# Side-chain requirements of an antibody interface on a PIN-family toxin

The surface covered by this antibody Fv combines a helical face, rich in charged side chains around a hydrophobic patch, with an adjoining loop and strand. It belongs to the PIN-family toxin component of a toxin-antitoxin system from Bifidobacterium canis.

Target sequence: MRVMLDTNVLLSALIFHSATLTRTIEFASSRGNRLLLSTYVIDEAREVVSRKWPTRLPALDDLFQELDFETINTPITMDTTLFEIRDPMDYPVLYSAIIGSADILSRETRIF

Starting Fv: VH: EVQLVESGGGLVQPGGSLRLSCAASGFSFSLNRMSWVRQAPGKGLEWVATISSDGSSTYYLDSVKGRFTISRDSSKNTLYLQMNSLRAEDTAVYYCAPNKPIGIAYWGQGTLVTVSS VL: DIQMTQSPSSLSASVGDRVTITCKASQNIDRFVAWYQQKPGKAPKTLIYLATYLYTGVPSRFSGSGSGTDFTLTISSLQPEDFATYFCLQSSRNSNTFGQGTKVEIK

Predicted structure:
Amino acid sequence: MRVMLDTNVLLSALIFHSATLTRTIEFASSRGNRLLLSTYVIDEAREVVSRKWPTRLPALDDLFQELDFETINTPITMDTTLFEIRDPMDYPVLYSAIIGSADILSRETRIF
Amino acid sequence: EVQLVESGGGLVQPGGSLRLSCAASGFSFSLNRMSWVRQAPGKGLEWVATISSDGSSTYYLDSVKGRFTISRDSSKNTLYLQMNSLRAEDTAVYYCAPNKPIGIAYWGQGTLVTVSS
Amino acid sequence: DIQMTQSPSSLSASVGDRVTITCKASQNIDRFVAWYQQKPGKAPKTLIYLATYLYTGVPSRFSGSGSGTDFTLTISSLQPEDFATYFCLQSSRNSNTFGQGTKVEIK
């Protein structure tokens, strides 16, 4: 299965040490599965950690180097007519999941 | 601390064989795609081969395809490169590295392979 | 195959100079470029990943820019420890391609 993470899942594991979200990352990295990260999520994680938890930025860089994931490029200009969504801030995350052919989008309540 | 220790280099005649090893520690070896990169003396860096984290997929530089075989043993945290039918142009320092789509962050110190009569 | 054309192949500069190194990809590689520094007898050291992100511990005088096919590494004020060879790497495919390198020498 192709499992895409959003920023909240990544940060919950890195910053708040959530065991449930850490197990989600481990599942997505297991045999027969593929972890996906979009450049949108990478950009957002870098921005948030740099601003709110700058001493954790080395840990974020290490995570990106240790985690085996496929990177999906999120274009700057997206076709906003492909689908409707209740919260416009979720559009880049869902758009990236569609163009990356994700089977699962792992989400968490926003914590930042 | 990430450590990558390449070994198995040496002097070999054209047509000969060598097996390189890379002992890895300080990171999750089994979760990482691994690569060999080489550098001829005084020359630039050249990607040689990549193996997927589970070992199911391998990729090779065209000039080494059919002669070199990349493999891994996750129980020993070790990457291998079997080099057969060696040529003078294979003379280089060989590095192993975890290889991410976003780049290579960690490099070993390399092992020298010299192919010469 | 994706070719990476790096320029210049060498340059001479003084401490305090602004240095600019470019890489051009033969086809669109989005932001999948990394930059490396290498000193003689040493393994390469990561400077920049994903075209623009400074790796932890790298001085802020280094910066990266670009997307698509044209990429730039900039050193805003060259320091004595920055005399080295610099490489770009594309990683958008299952194979990788390095630029041929840029040797930065003291003037």

Residues are numbered sequentially along each chain, not by an antibody convention. The light chain lies across the helical face, including target Asp43, Arg46, Asp61 and Phe64, while the heavy chain mainly follows the stretch from target Phe64 to Thr71. All structures and effects on binding are computational predictions, not measurements. Each mutant is built from and compared with the reference, the best design so far.

## 1. Light-chain R31N

Light-chain R31N is predicted to destabilize the complex severely. In the reference, this CDR-L1 arginine forms a salt bridge with target Asp43. Asparagine is shorter and uncharged, so loss of that pairing is a likely cause, although the mutant cannot be placed reliably on the target.

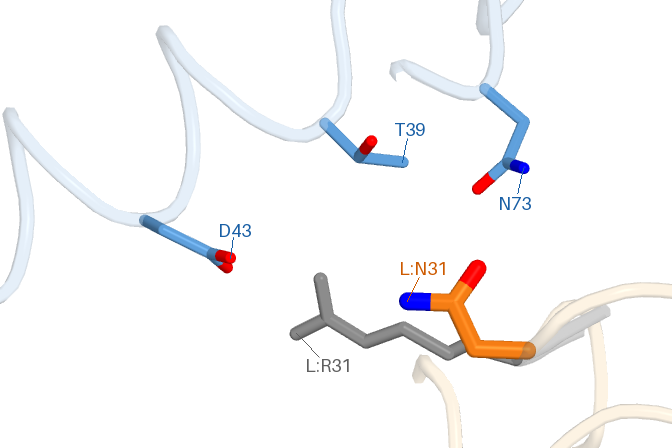
Light-chain R31N is shown with the old side chain in gray, the new one in orange, and target Thr39, Asp43 and Asn73 in blue. In every panel, a dashed line is a polar contact in that particular model; the text goes by what most predictions agree on, which may be fewer bonds.

## 2. Light-chain R31A

With light-chain R31A, computed binding goes down sharply. No dependable binding mode emerges, and a methyl group offers nothing to replace the salt bridge to target Asp43.

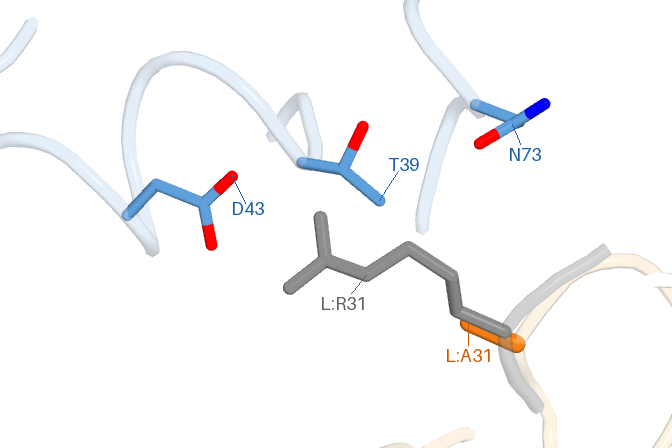
Light-chain R31A is shown with target Thr39, Asp43 and Asn73.

## 3. Heavy-chain N32Y and light-chain R31K

The predicted effect of heavy-chain N32Y together with light-chain R31K is strongly negative. In the reference, heavy-chain Asn32 of CDR-H1 hydrogen-bonds to the backbone of target Glu66. Tyrosine may be too bulky there, or lysine may not reproduce arginine's reach toward target Asp43. The mutant's placement is uncertain, and neither change can be blamed alone.

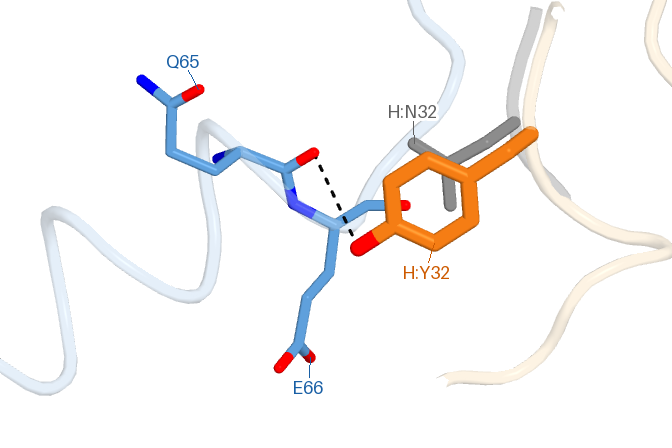
Heavy-chain N32Y is shown with target Gln65 and Glu66.

## 4. Heavy-chain A105L and light-chain Y53W

Heavy-chain A105L combined with light-chain Y53W is predicted to stabilize the complex, and this mutant becomes the reference. In CDR-H3, alanine touches target Gln65 and hydrogen-bonds to it through the backbone; leucine gives up that bond but reaches target Phe64 as well. In CDR-L2, tryptophan preserves tyrosine's hydrogen bond to target Asp43 and contact with Arg46, while also resting against Asp43.

Elsewhere, heavy-chain Ser28 gains a hydrogen bond to target Glu66, heavy-chain Asn32 gains one to the backbone of target Gln65, and heavy-chain Pro98 meets that glutamine. Fuller packing may explain the gain, but this comparison does not separate the two changes.

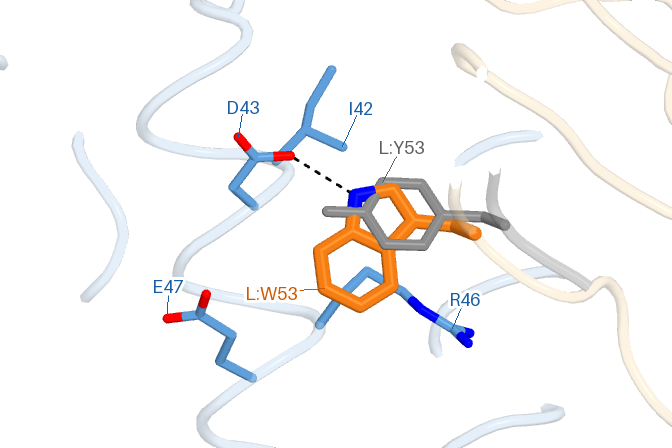
Light-chain Y53W is shown with target Ile42, Asp43, Arg46 and Glu47.

## 5. Heavy-chain L105D

Heavy-chain L105D sends computed binding steeply down. Leucine lies against target Phe64 and Gln65, whereas the aspartate mutant has no trustworthy docked position. Burying a carboxylate beside a phenyl ring, near the like charge of target Asp61, is probably costly.

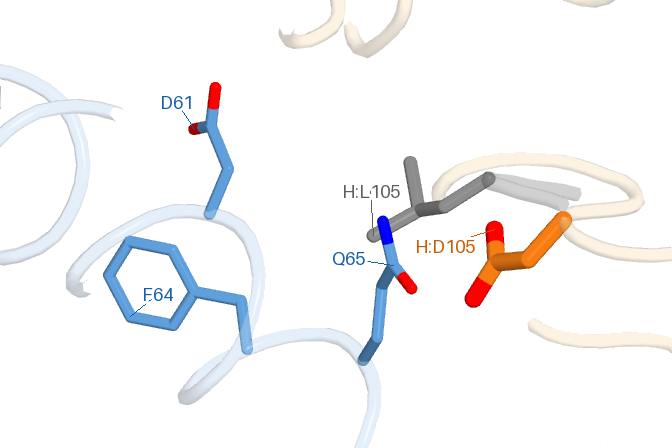
Heavy-chain L105D is shown with target Asp61, Phe64 and Gln65.

## 6. Light-chain Y49I

Light-chain Y49I has a large negative predicted effect. This framework tyrosine hydrogen-bonds to target Asp61 and sits against both Asp61 and Phe64. Isoleucine has neither the hydroxyl nor the broad ring, which may be why the model no longer settles on an arrangement.

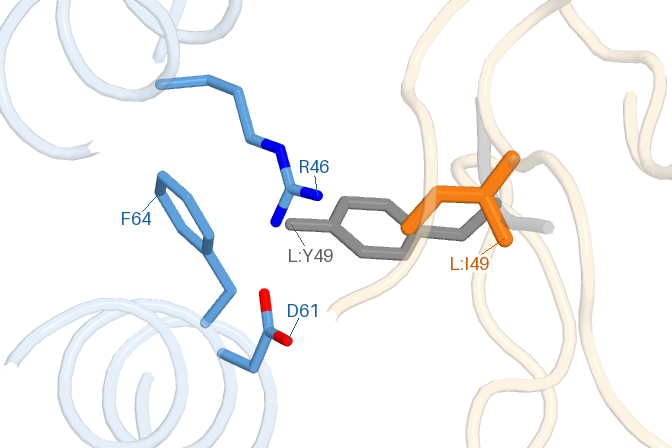
Light-chain Y49I is shown with target Arg46, Asp61 and Phe64.

## 7. Heavy-chain P98T

Heavy-chain P98T is predicted to destabilize the complex. The CDR-H3 proline rests on target Gln65, but threonine finds no lasting partner. Hydrogen bonds from heavy-chain Ser28 and Asn32 to target Glu66 disappear, as does contact between heavy-chain Lys100 and target Phe69. A bond gained between light-chain Tyr49 and target Arg46 apparently fails to compensate.

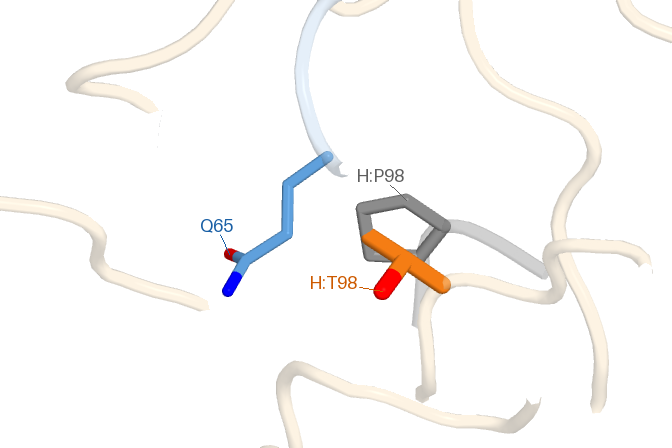
Heavy-chain P98T is shown with target Gln65.

## 8. Light-chain R31Q and L50K

Computed binding goes far down when light-chain R31Q and L50K are combined. Glutamine removes the charge that pairs with target Asp43, and lysine introduces one where leucine fits against target Thr39 and Ile42. Either could be damaging, and the mutant's geometry is too uncertain to interpret.

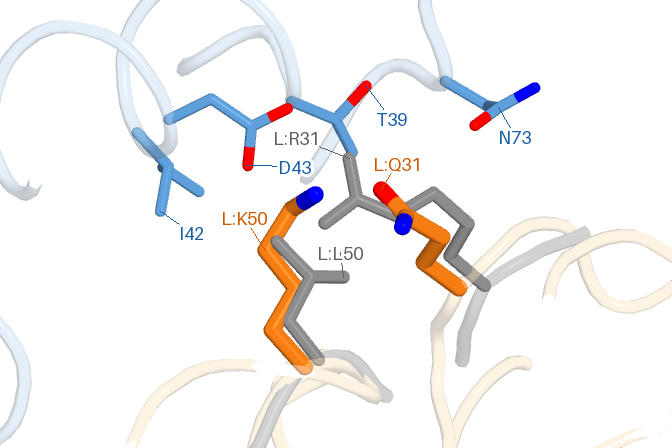
Light-chain L50K and R31Q are laid onto the reference pose beside target Thr39, Ile42, Asp43 and Asn73.

## 9. Heavy-chain P101R

The predicted effect of heavy-chain P101R is positive, and the change joins the reference. Arginine retains proline's contact with target Thr71 and adds a hydrogen bond to its backbone. This link from CDR-H3 to the target strand plausibly outweighs what is lost: the bonds from heavy-chain Ser28 to target Glu66 and from heavy-chain Asn32 to target Gln65, and the packing of heavy-chain Lys100 against target Phe64.

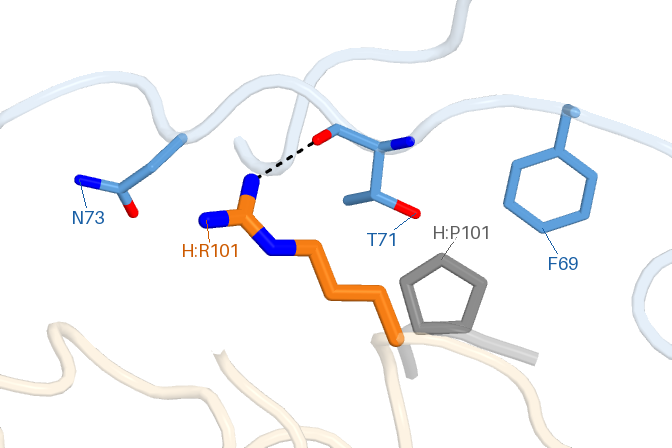
Heavy-chain P101R is shown with target Phe69, Thr71 and Asn73.

## 10. Heavy-chain S28H and P98S

Heavy-chain S28H with P98S leaves computed binding essentially unchanged, and neither is kept. Histidine, like the serine it replaces, only grazes target Glu66. At heavy-chain position 98, serine exchanges packing against target Gln65 for a hydrogen bond, possibly an even trade, although the paired changes could mask each other.

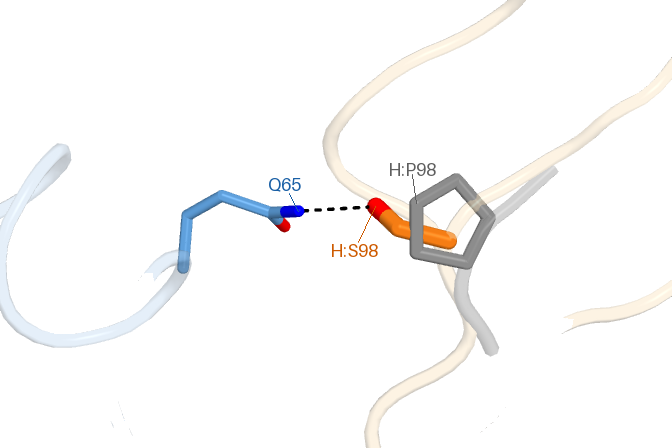
Heavy-chain P98S is shown with target Gln65.

## 11. Light-chain R31L

Light-chain R31L is predicted to destabilize the complex greatly. The salt bridge to target Asp43 is gone, leucine makes no persistent contact, and light-chain Tyr49 stops packing against target Asp61. Hydrophobic bulk appears to be no substitute for the charge pair.

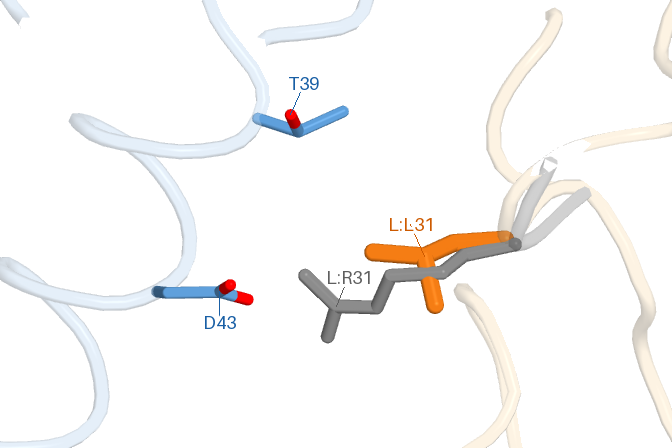
Light-chain R31L is shown with target Thr39 and Asp43.

## 12. Heavy-chain R101F

Computed binding goes down with heavy-chain R101F. Phenylalanine lies against target Glu70 instead of Thr71, while heavy-chain Ile102 picks up target Phe69. The ring cannot supply arginine's hydrogen bond to the target backbone, which suggests that this bond matters more than size.

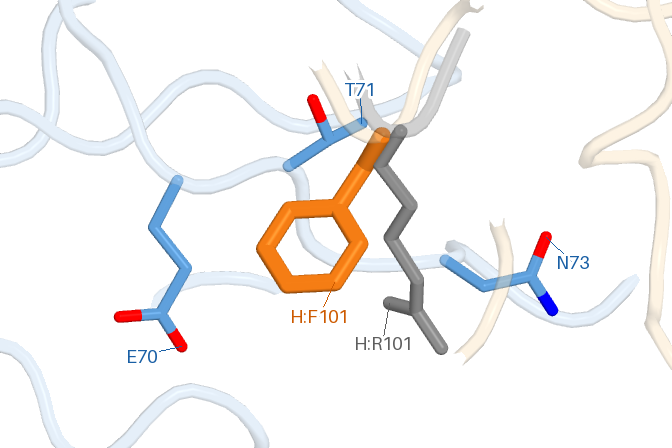
Heavy-chain R101F is shown with target Glu70, Thr71 and Asn73.

## 13. Light-chain R31S

For light-chain R31S, the predicted effect is negative. Serine forfeits the salt bridge to target Asp43 and holds no consistent contact, though heavy-chain Asn32 regains its bond to the backbone of target Gln65. The contacts do not clearly explain why the penalty is milder than for other replacements here.

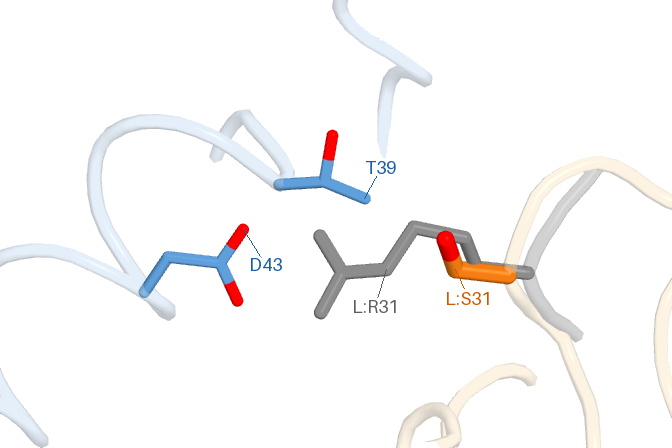
Light-chain R31S is shown with target Thr39 and Asp43.

## 14. Heavy-chain G26R

With heavy-chain G26R, computed binding goes up, and the mutant becomes the reference. Both glycine and arginine at this CDR-H1 position have only marginal contact with target Glu66, so direct interactions do not explain the result. Longer-range attraction to the acidic surface is one possibility.

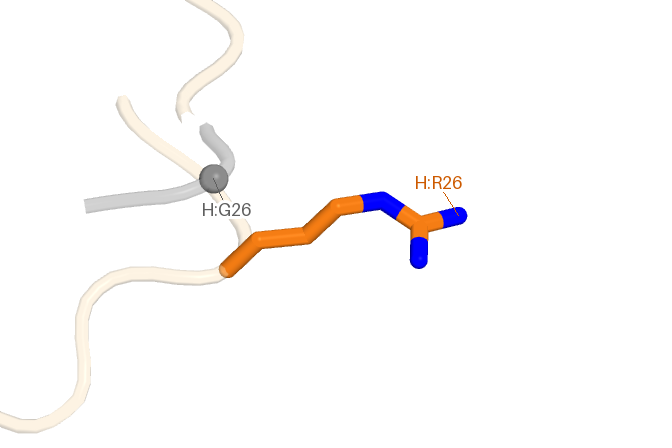
Heavy-chain G26R is shown with no target residue near enough to be drawn.

## 15. Heavy-chain L105M

The predicted effect of heavy-chain L105M is neutral, so leucine stays. Methionine keeps the contact with target Phe64 and touches Asp61 in place of Gln65. A sizeable nonpolar side chain against the target's phenyl ring seems to be the useful common feature.

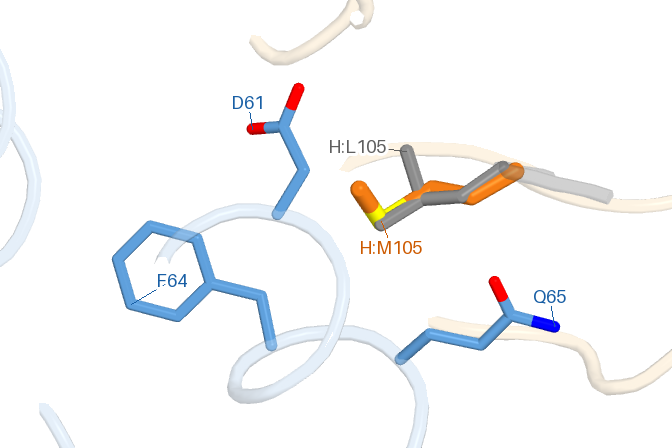
Heavy-chain L105M is shown with target Asp61, Phe64 and Gln65.

## 16. Light-chain W53R

Light-chain W53R is predicted to destabilize the complex severely. Tryptophan spans target Asp43 and Arg46 and hydrogen-bonds to the former, whereas the mutant cannot be positioned with any assurance. Arginine could in principle pair with the aspartate, but repulsion from target Arg46 and loss of the aromatic face may dominate.

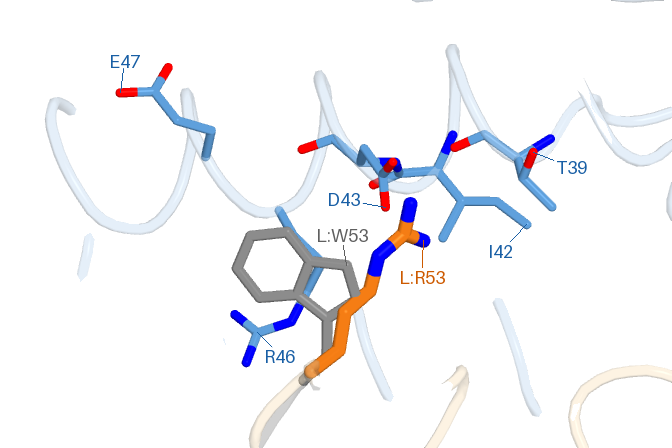
Light-chain W53R is laid onto the reference pose beside target Thr39, Ile42, Asp43, Arg46 and Glu47.

## 17. Light-chain W53Y

The light-chain reversion W53Y leaves computed binding about level, and tryptophan is retained. Tyrosine makes the same kinds of contact with target Asp43 and Arg46. Light-chain Tyr55 gains a hydrogen bond to target Gln65, while light-chain Leu50 loses touch with target Ile42 and light-chain Leu54 loses its backbone bond to target Arg46. The equivalence of the rings suggests that heavy-chain A105L supplies most of the gain in mutant 4, although the background now differs.

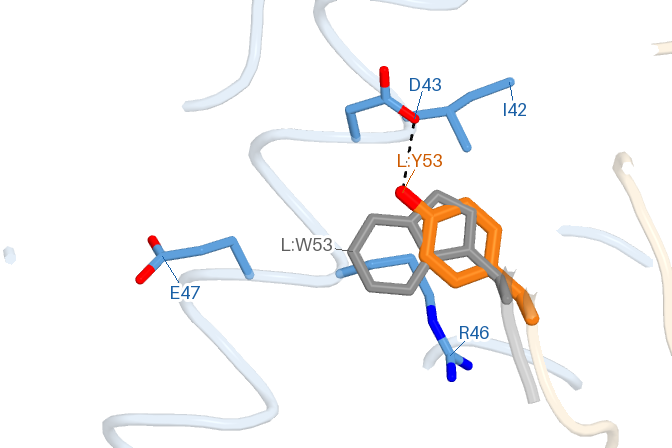
Light-chain W53Y is shown with target Ile42, Asp43, Arg46 and Glu47.

## The final design and the preferences of the target

The best design is mutant 14, which carries heavy-chain G26R, P101R and A105L with light-chain Y53W. Its computed binding is far better than that of the starting Fv.

Final Fv: VH: EVQLVESGGGLVQPGGSLRLSCAASRFSFSLNRMSWVRQAPGKGLEWVATISSDGSSTYYLDSVKGRFTISRDSSKNTLYLQMNSLRAEDTAVYYCAPNKRIGILYWGQGTLVTVSS VL: DIQMTQSPSSLSASVGDRVTITCKASQNIDRFVAWYQQKPGKAPKTLIYLATWLYTGVPSRFSGSGSGTDFTLTISSLQPEDFATYFCLQSSRNSNTFGQGTKVEIK

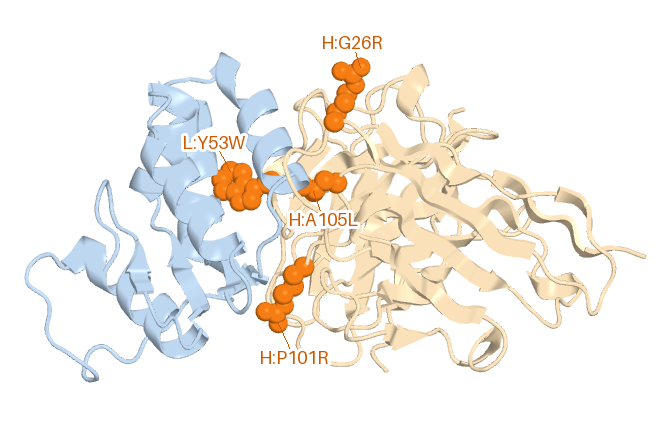
The final complex is shown with the target in pale blue, the binder in pale orange, and side chains that differ from the start as orange spheres.

On the helical face, the predictions favor light-chain Arg31 opposite target Asp43, light-chain Tyr49 against target Asp61 and Phe64, and a hydrogen-bonding aromatic residue, tyrosine or tryptophan, at light-chain position 53. Light-chain Leu50 covers target Thr39 and Ile42, though its contribution is not isolated.

In the heavy chain, they favor leucine or methionine at 105 against target Phe64, arginine at 101 to reach the backbone of target Thr71, and a residue at 98 that stays engaged with target Gln65, such as proline or possibly serine. Heavy-chain Arg26 is also favored, for reasons that remain unclear.

The predictions argue against removing the charge of light-chain Arg31 or the rings at light-chain 49 and 53, and against aspartate at heavy-chain 105, phenylalanine at 101 or threonine at 98. Although this surface is acidic, the modelled benefit of positive charge depends on its position, and it does not make up for aromatic packing beside target Arg46.